The target is an enamine/imine deaminase from Rhodobacterales.

Target sequence: MKKIETREAALPLGHYSQAIVSGDLVFVSGVLPIEPGAELDSSRSFKEQAECVLRNAAAILKEAGANLSNVVKATVYVTNIENWKDFDQAYAAAFGEHKPARAVAPVPNLHHGFDVEMELIASVSGN

Starting nanobody, numbered sequentially along its chain: QVQLVESGGGLVQPGRSLRLSCAASGYSISKYLMAWYRQAPGKQRELVASIGIFGSTYYADSVKGRFTISRDNGKNTVYLQMNSLKPEDTAVYYCNVLFSDYWGQGTQVTVSS

The two are predicted to dock like this:
């Protein structure tokens, strides 16, 4: 079991790892739209937050020896379901032709007042 | 076939500016996240800046406040404005469709007194 940490994504703000590698599977913790090395800023638009989440997730996967094409499951939490379409656009731009299994679910609130959070499971067995 | 062609590199003195361009052909950049990477001799390729489909930007700490990425979807072109250049910015600069294997050939930037 390998614990993943990279400064290219927001470092953990609590008792968790950015990701855990177990066998061929990479389990990515919920990614919030926190710029690495920056103060928390939940006032950015949903579109900016969505693109930030995707960059952070990709950086964590890279440190684990993976990339977005290895993602098998994405679970996305939004505080307003009306943002689904904008998230889908940013998500599709990042994943390209690869279409992971996905859920997008509304939640009342996310930590620090953010509007989106994403967790991932990836597989490196096809690498 | 998708092609990315960088231009605008050169030799400049410290403190000066350069503007890099990346012209895309074979697809529309409007649907993709675009990035500039750089690679100095003997170093790993590093992300310098990226710009999302909604115009959100990211910058490496080493270039924040000095470099600006922009895109013109009508011209199918991505730009990197590089101000206050330092010798440490010396590298080959590559245009990239972020999270993909689509890369340009690169353009050399040399900052030397």
């Amino acid at each position: 079991m390998k614990k993943i940490e990279t400064r290219e994504a927001a470092l953990p703000l609590g008792h968790y790892s950015q990701a855990i590698v177990s066998g061929d599977l990479v389990f990515v913790s919920g990614v919030l739209p926190i710029e690495p090395g920056a103060e928390l800023d939940s006032s950015r638009s949903f579109k900016e937050q969505a693109e930030c989440v995707l960059r952070n997730a990709a950086a964590i996967l890279k440190e684990a020896g993976a990339n977005l094409s290895n993602v098998v499951k994405a679970t996305v939490y939004v505080t307003n379901i009306e943002n689904w379409k904008d998230f889908d656009q940013a998500y599709a731009a990042a994943f390209g032709e690869h279409k992971p299994a996905r859920a997008v679910a509304p939640v009342p609130n996310l930590h620090h007042g953010f509007d989106v959070e994403m967790e991932l499971i990836a597989s490196v067995s096809g690498n | 076939q998708v092609q990315l062609v960088e231009s605008g590199g050169g030799l400049v003195q410290p403190g000066r500016s350069l503007r890099l361009s990346c012209a895309a052909s074979g697809y529309s950049i409007s649907k993709y996240l675009m990035a500039w990477y750089r690679q100095a001799p003997g170093k790993q390729r590093e992300l310098v800046a990226s710009i999302g489909i909604f115009g959100s930007t990211y910058y490496a700490d080493s270039v924040k406040g000095r470099f600006t990425i922009s895109r013109d979807n009508g011209k199918n072109t991505v730009y990197l404005q590089m101000n206050s250049l330092k010798p440490e910015d010396t590298a080959v600069y590559y245009c990239n469709v972020l999270f993909s294997d689509y890369w340009g050939q690169g353009t050399q930037v040399t900052v030397s007194s």

Every structure and binding outcome here is a computed prediction, and none has been measured.

## Step 1: S56K

Swapping in S56K is predicted to leave the nanobody a far weaker binder. Its S56, in CDR2, lies against target E48 and hydrogen-bonds to target E51, whereas the variant has no dependable pose. Lysine might seem suited to these acidic neighbours, but the position probably needs a short hydrogen-bond donor. The starting design remains the parent, the best design so far.

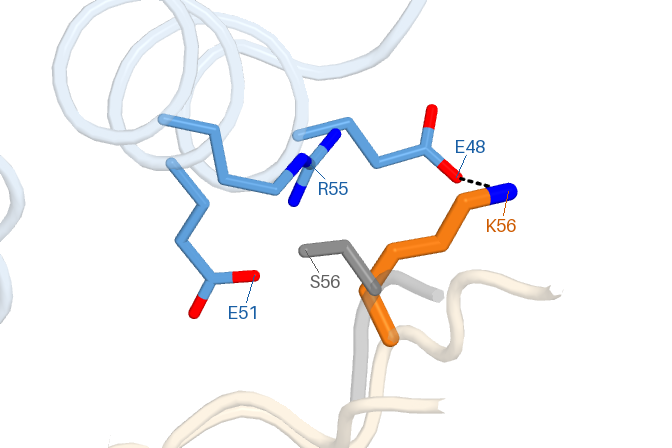
Binder S56K near target E48, E51 and R55, with the old side chain gray, the new one orange and target residues blue. The close-ups each come from a single predicted structure, whose polar contacts are dashed; the text follows the consensus of the predictions, so the two can differ.

## Step 2: L33F

With L33F, the modelled grip on the target is much worse. The CDR1 leucine rests on target A93 and A94, and with phenylalanine the complex cannot be placed reliably. The contacts do not show why this parent fails to accommodate the ring, and leucine stays.

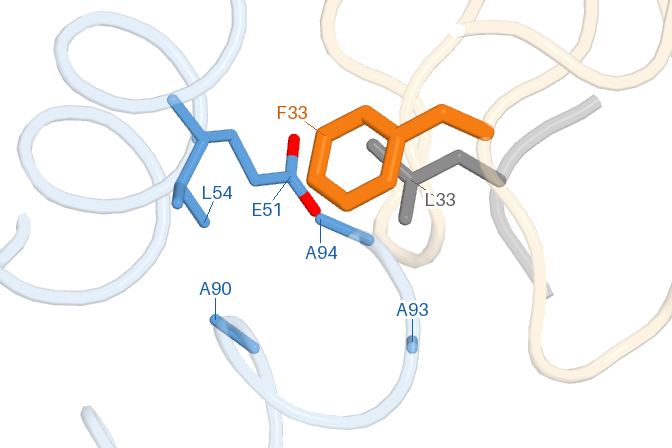
Binder L33F among target E51, L54, A90, A93 and A94.

## Step 3: Y32I/Y58E

For Y32I/Y58E, predicted binding is up. Binder position 32 only grazes target A93, before and after. Binder Y58 leans on target R55, and glutamate keeps that contact while adding a salt bridge. The binder's S50 and the backbone of its S56 gain hydrogen bonds to the same arginine, and S56 shifts its packing from target E48 to E51. Charge pairing is a plausible cause, although the two substitutions are not tested apart. Both enter the new parent.

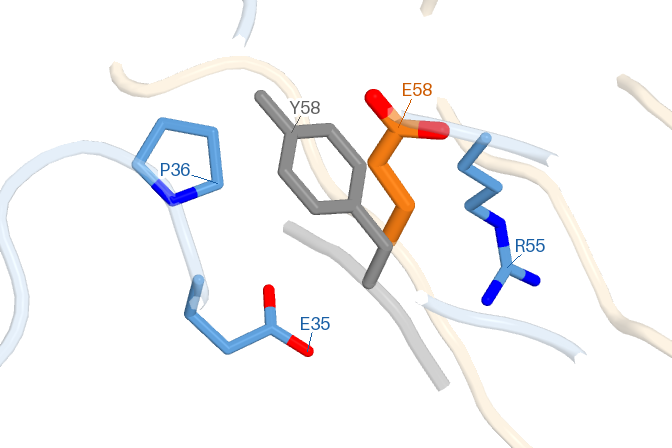
Binder Y58E beside target E35, P36 and R55.

## Step 4: E58W

Binding with E58W is expected to worsen sharply. Tryptophan still touches target R55 and reaches target E35, adding packing and a hydrogen bond there. However, the salt bridge disappears, along with the contacts that binder S50 and S56 have just gained. Extra surface seems a poor exchange for this polar network, and the parent keeps E58.

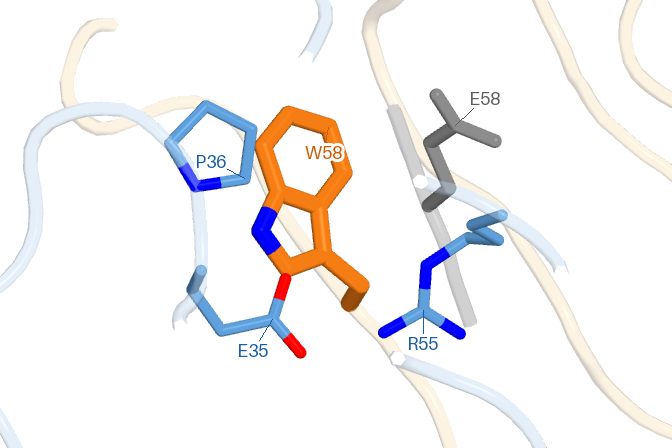
Binder E58W with target E35, P36 and R55.

## Step 5: F54N

Introducing F54N leaves a far weaker binder in the prediction. The parent's F54 ring lies across target K47, E51, D86 and A90, while its backbone hydrogen-bonds to E51. Asparagine yields no trustworthy pose. Even charged side chains offer methylene groups for packing, and a small amide probably covers them poorly. The substitution is dropped.

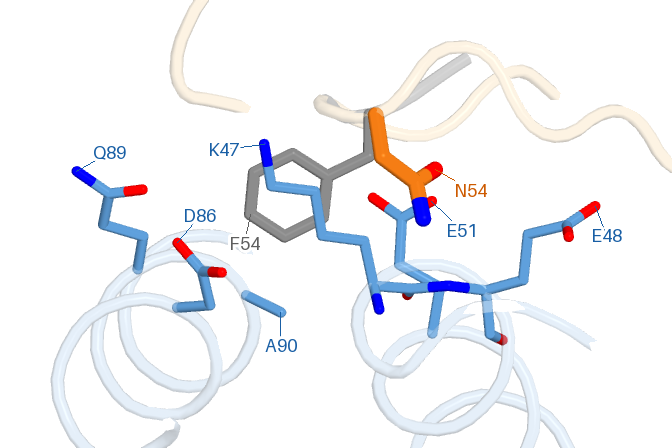
Binder F54N, overlaid on the parent's pose, with target K47, E48, E51, D86, Q89 and A90.

## Step 6: I32F

With I32F, the nanobody is predicted to grip the target better. Both side chains merely brush target A93, so direct contacts do not explain the gain. The ring might help shape CDR1, but that is conjecture. F32 is carried forward.

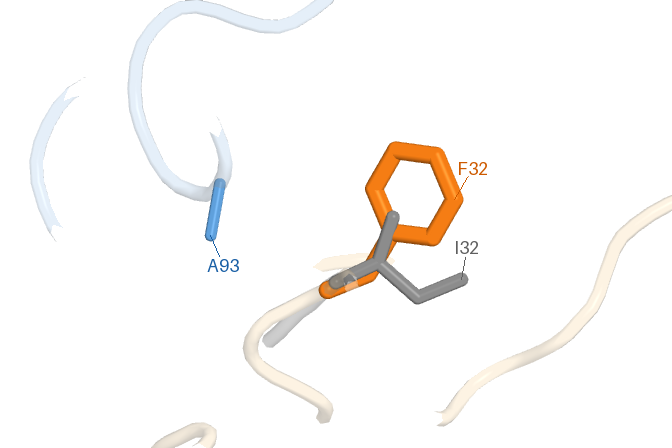
Binder I32F next to target A93.

## Step 7: G52A

The computed call for G52A is that binding is steeply down. Binder G52 makes only glancing contact with target E51 and R55, yet adding a methyl group leaves the binding mode uncertain. CDR2 may need either the clearance or the backbone freedom that glycine provides. The parent is unchanged.

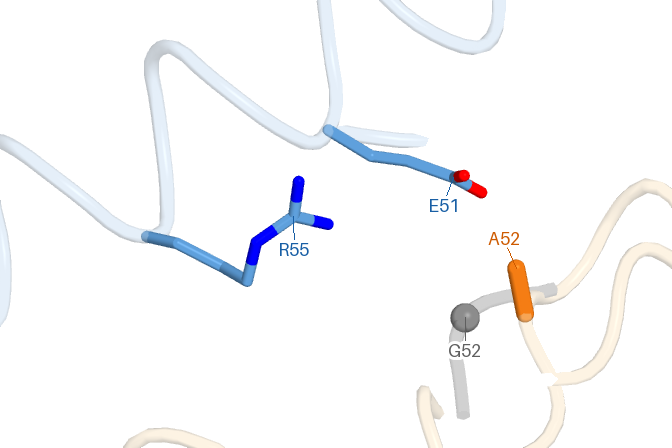
Binder G52A beside target E51 and R55.

## Step 8: S50G/G52P

Predicted binding with S50G/G52P worsens greatly, and no convincing complex emerges. Glycine removes the hydroxyl with which binder S50 engages target R55, while proline constrains the backbone at binder position 52. Either could be responsible, and neither is kept.

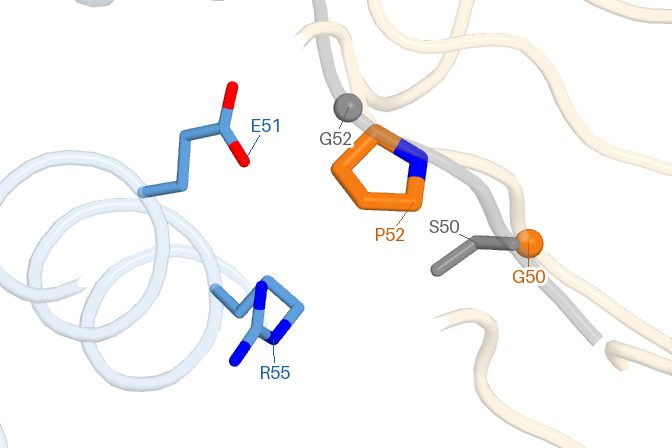
Binder S50G/G52P with target E51 and R55.

## Step 9: G52S

Swapping in G52S is expected to make the nanobody a much weaker binder. A hydroxyl could in principle engage target E51 or R55, which glycine only skirts, but the variant finds no reliable placement. Together with alanine, this suggests that even a small side chain is too much here. Glycine stays.

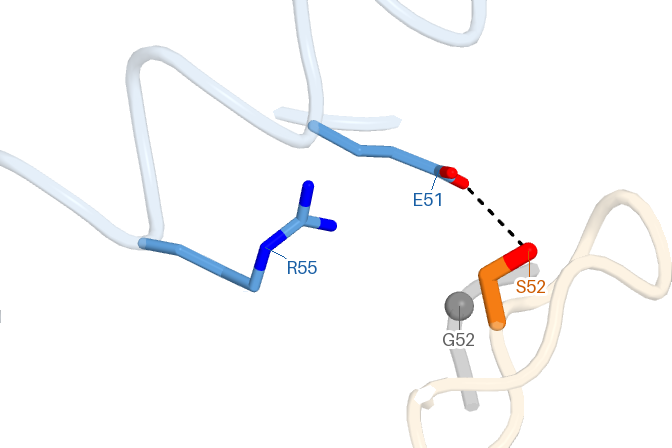
Binder G52S near target E51 and R55.

## Step 10: F54Y

With F54Y, the modelled grip is about the same. Tyrosine preserves the packing against target K47, E51 and D86 and the backbone hydrogen bond to E51. It also adds hydrogen bonds to target Q89 and the backbone of target D86. These may only repay the cost of taking the hydroxyl out of water. The parent retains F54.

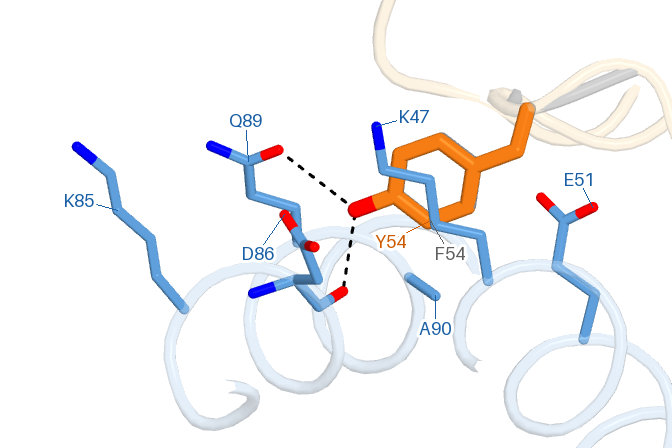
Binder F54Y among target K47, E51, K85, D86, Q89 and A90.

## Step 11: S56D/F99V

For S56D/F99V, predicted binding is far down, and the pose is unresolved. In the parent, S56 hydrogen-bonds to target E51 and R55, while F99 in CDR3 nestles against target R55, A58, L68 and A94. Aspartate may repel the glutamate, and valine may be too short for the largely nonpolar patch. Their effects cannot be separated, and both are discarded.

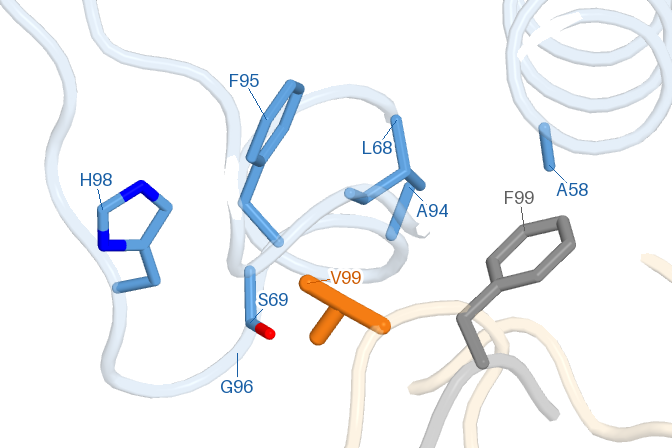
Binder F99V with nearby target residues, including A58, L68 and A94.

## Step 12: F54K

Binding with F54K is computed to worsen severely. Lysine could pair with target E51 or D86, both contacted by the parent's ring, but no dependable pose results. A flexible cation probably cannot replace a flat packing face, particularly beside target K47. The parent stands.

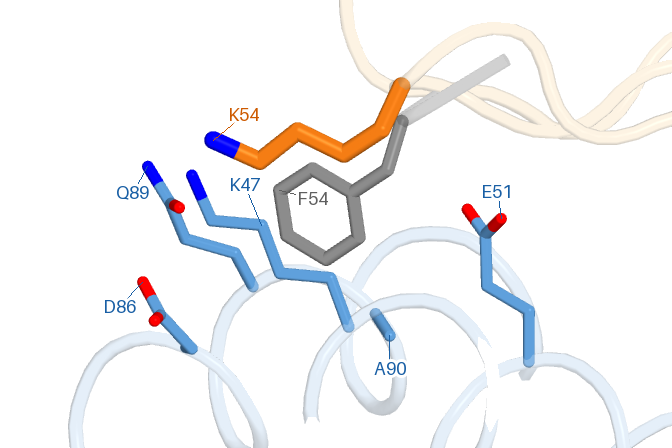
Binder F54K, overlaid on the parent's pose, with target K47, E51, D86, Q89 and A90.

## Step 13: F54V

Introducing F54V gives a far weaker predicted binder, whose position on the target is uncertain. Valine is nonpolar but presumably too short to span target K47, E51 and D86 as the ring does. Of the replacements tried, only tyrosine is tolerated, which points to aromatic size and shape. F54 remains.

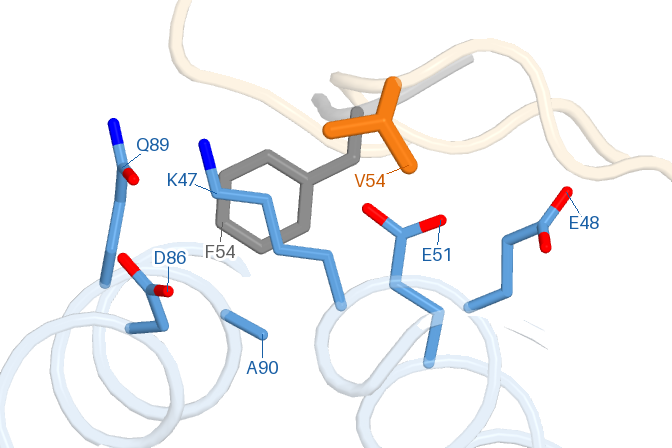
Binder F54V among target K47, E48, E51, D86, Q89 and A90.

## Step 14: S50A

With S50A, the expected grip is much worse, and the complex is no longer modelled with confidence. Alanine removes just the hydroxyl that hydrogen-bonds to target R55. This small group appears to be an important part of the network around the arginine, and the parent keeps it.

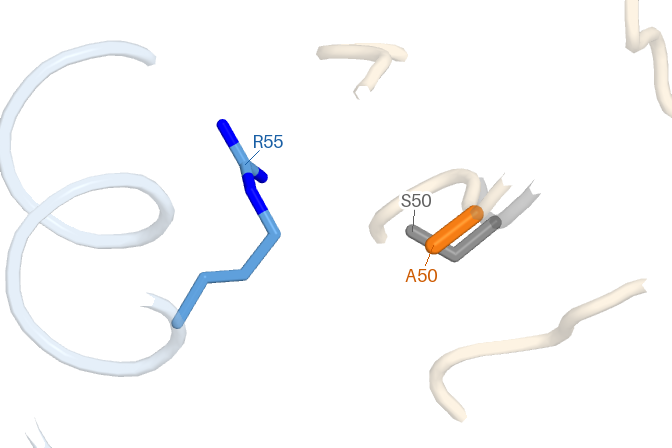
Binder S50A beside target R55.

## Step 15: K31R/E58M

The prediction for K31R/E58M is that binding is sharply down. Binder position 31 skims target A93 with either side chain. Methionine still lies against target R55 but forms no salt bridge, and the arginine loses its hydrogen bonds to binder S50 and the S56 backbone. The resemblance to E58W implicates the lost carboxylate, though K31R may contribute. Neither is adopted.

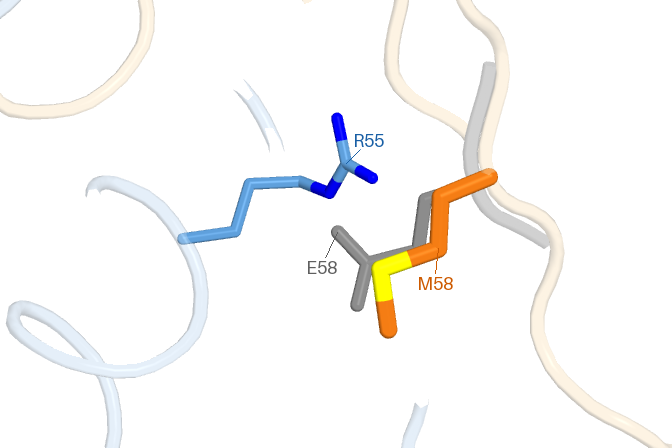
Binder E58M next to target R55.

## Step 16: L33F

Predicted binding with L33F improves on the present parent. Leucine reaches only target A93 and A94, whereas phenylalanine keeps both and extends to target E51, L54 and R55, bridging two helices. This substitution does badly in step 2, and the two parents differ only by Y32F/Y58E. A changed neighbour in CDR1 or a better-anchored target R55 may now let the ring fit. F33 joins the parent.

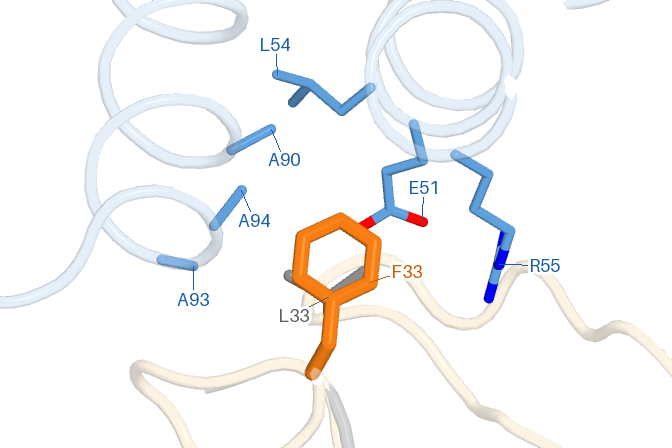
Binder L33F among target E51, L54, R55, A90, A93 and A94.

## Step 17: F33A

Swapping in F33A is predicted to leave a much weaker binder, with no reliable pose. A methyl group is unlikely to bridge from target E51, L54 and R55 to A93 and A94 as the ring does. F33 is retained.

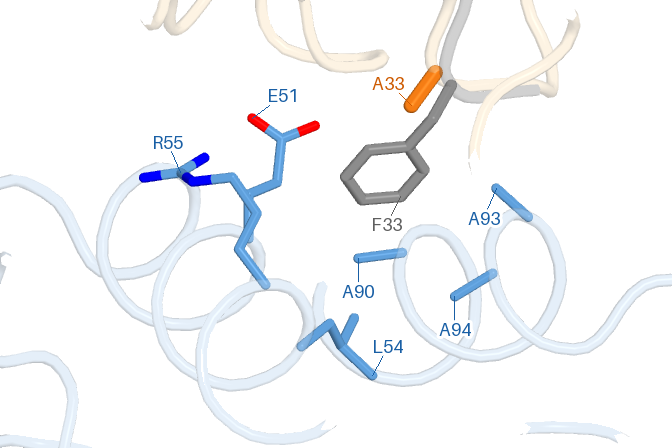
Binder F33A with target E51, L54, R55, A90, A93 and A94.

## The resulting design

The best design overall comes from step 16 and carries Y32F/L33F/Y58E. It is predicted to bind far better than the starting nanobody, and its interface is modelled with confidence.

Final sequence: QVQLVESGGGLVQPGRSLRLSCAASGYSISKFFMAWYRQAPGKQRELVASIGIFGSTEYADSVKGRFTISRDNGKNTVYLQMNSLKPEDTAVYYCNVLFSDYWGQGTQVTVSS

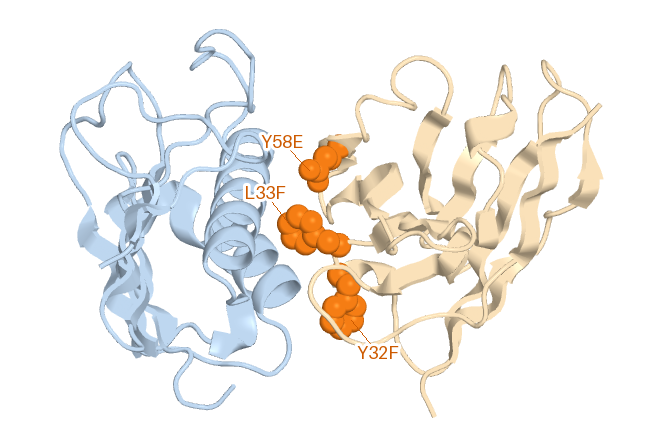
The final complex, with the target pale blue, the binder pale orange and the Y32F/L33F/Y58E side chains as orange spheres.

## What the target asks of a binder

The predictions favor a polar network around target E51 and R55, flanked by rings lying on the helices. In the binder, E58 supplies the salt bridge to R55, S50 hydrogen-bonds to that arginine, and S56 engages both target residues. The backbones of binder I53 and F54 also hold target E51, while the I53 side chain covers target Q89, A90 and A93.

Binder position 54 prefers phenylalanine or tyrosine. Position 33 prefers phenylalanine once F32 and E58 are present, so a rejected substitution can merit another look when its surroundings change. Binder F32 is favored over isoleucine despite scant contact. Binder F99 covers target A58, L68 and A94, although its contribution is never isolated.

The predictions disfavor replacing binder G52, removing the hydroxyl at 50, or giving up the rings at 33 and 54. They also argue against charge at 56 and large neutral side chains at 58, partly on evidence from paired substitutions. Nearby target acids are not reason enough to add lysine, and extra hydrogen bonds do not guarantee stronger predicted binding.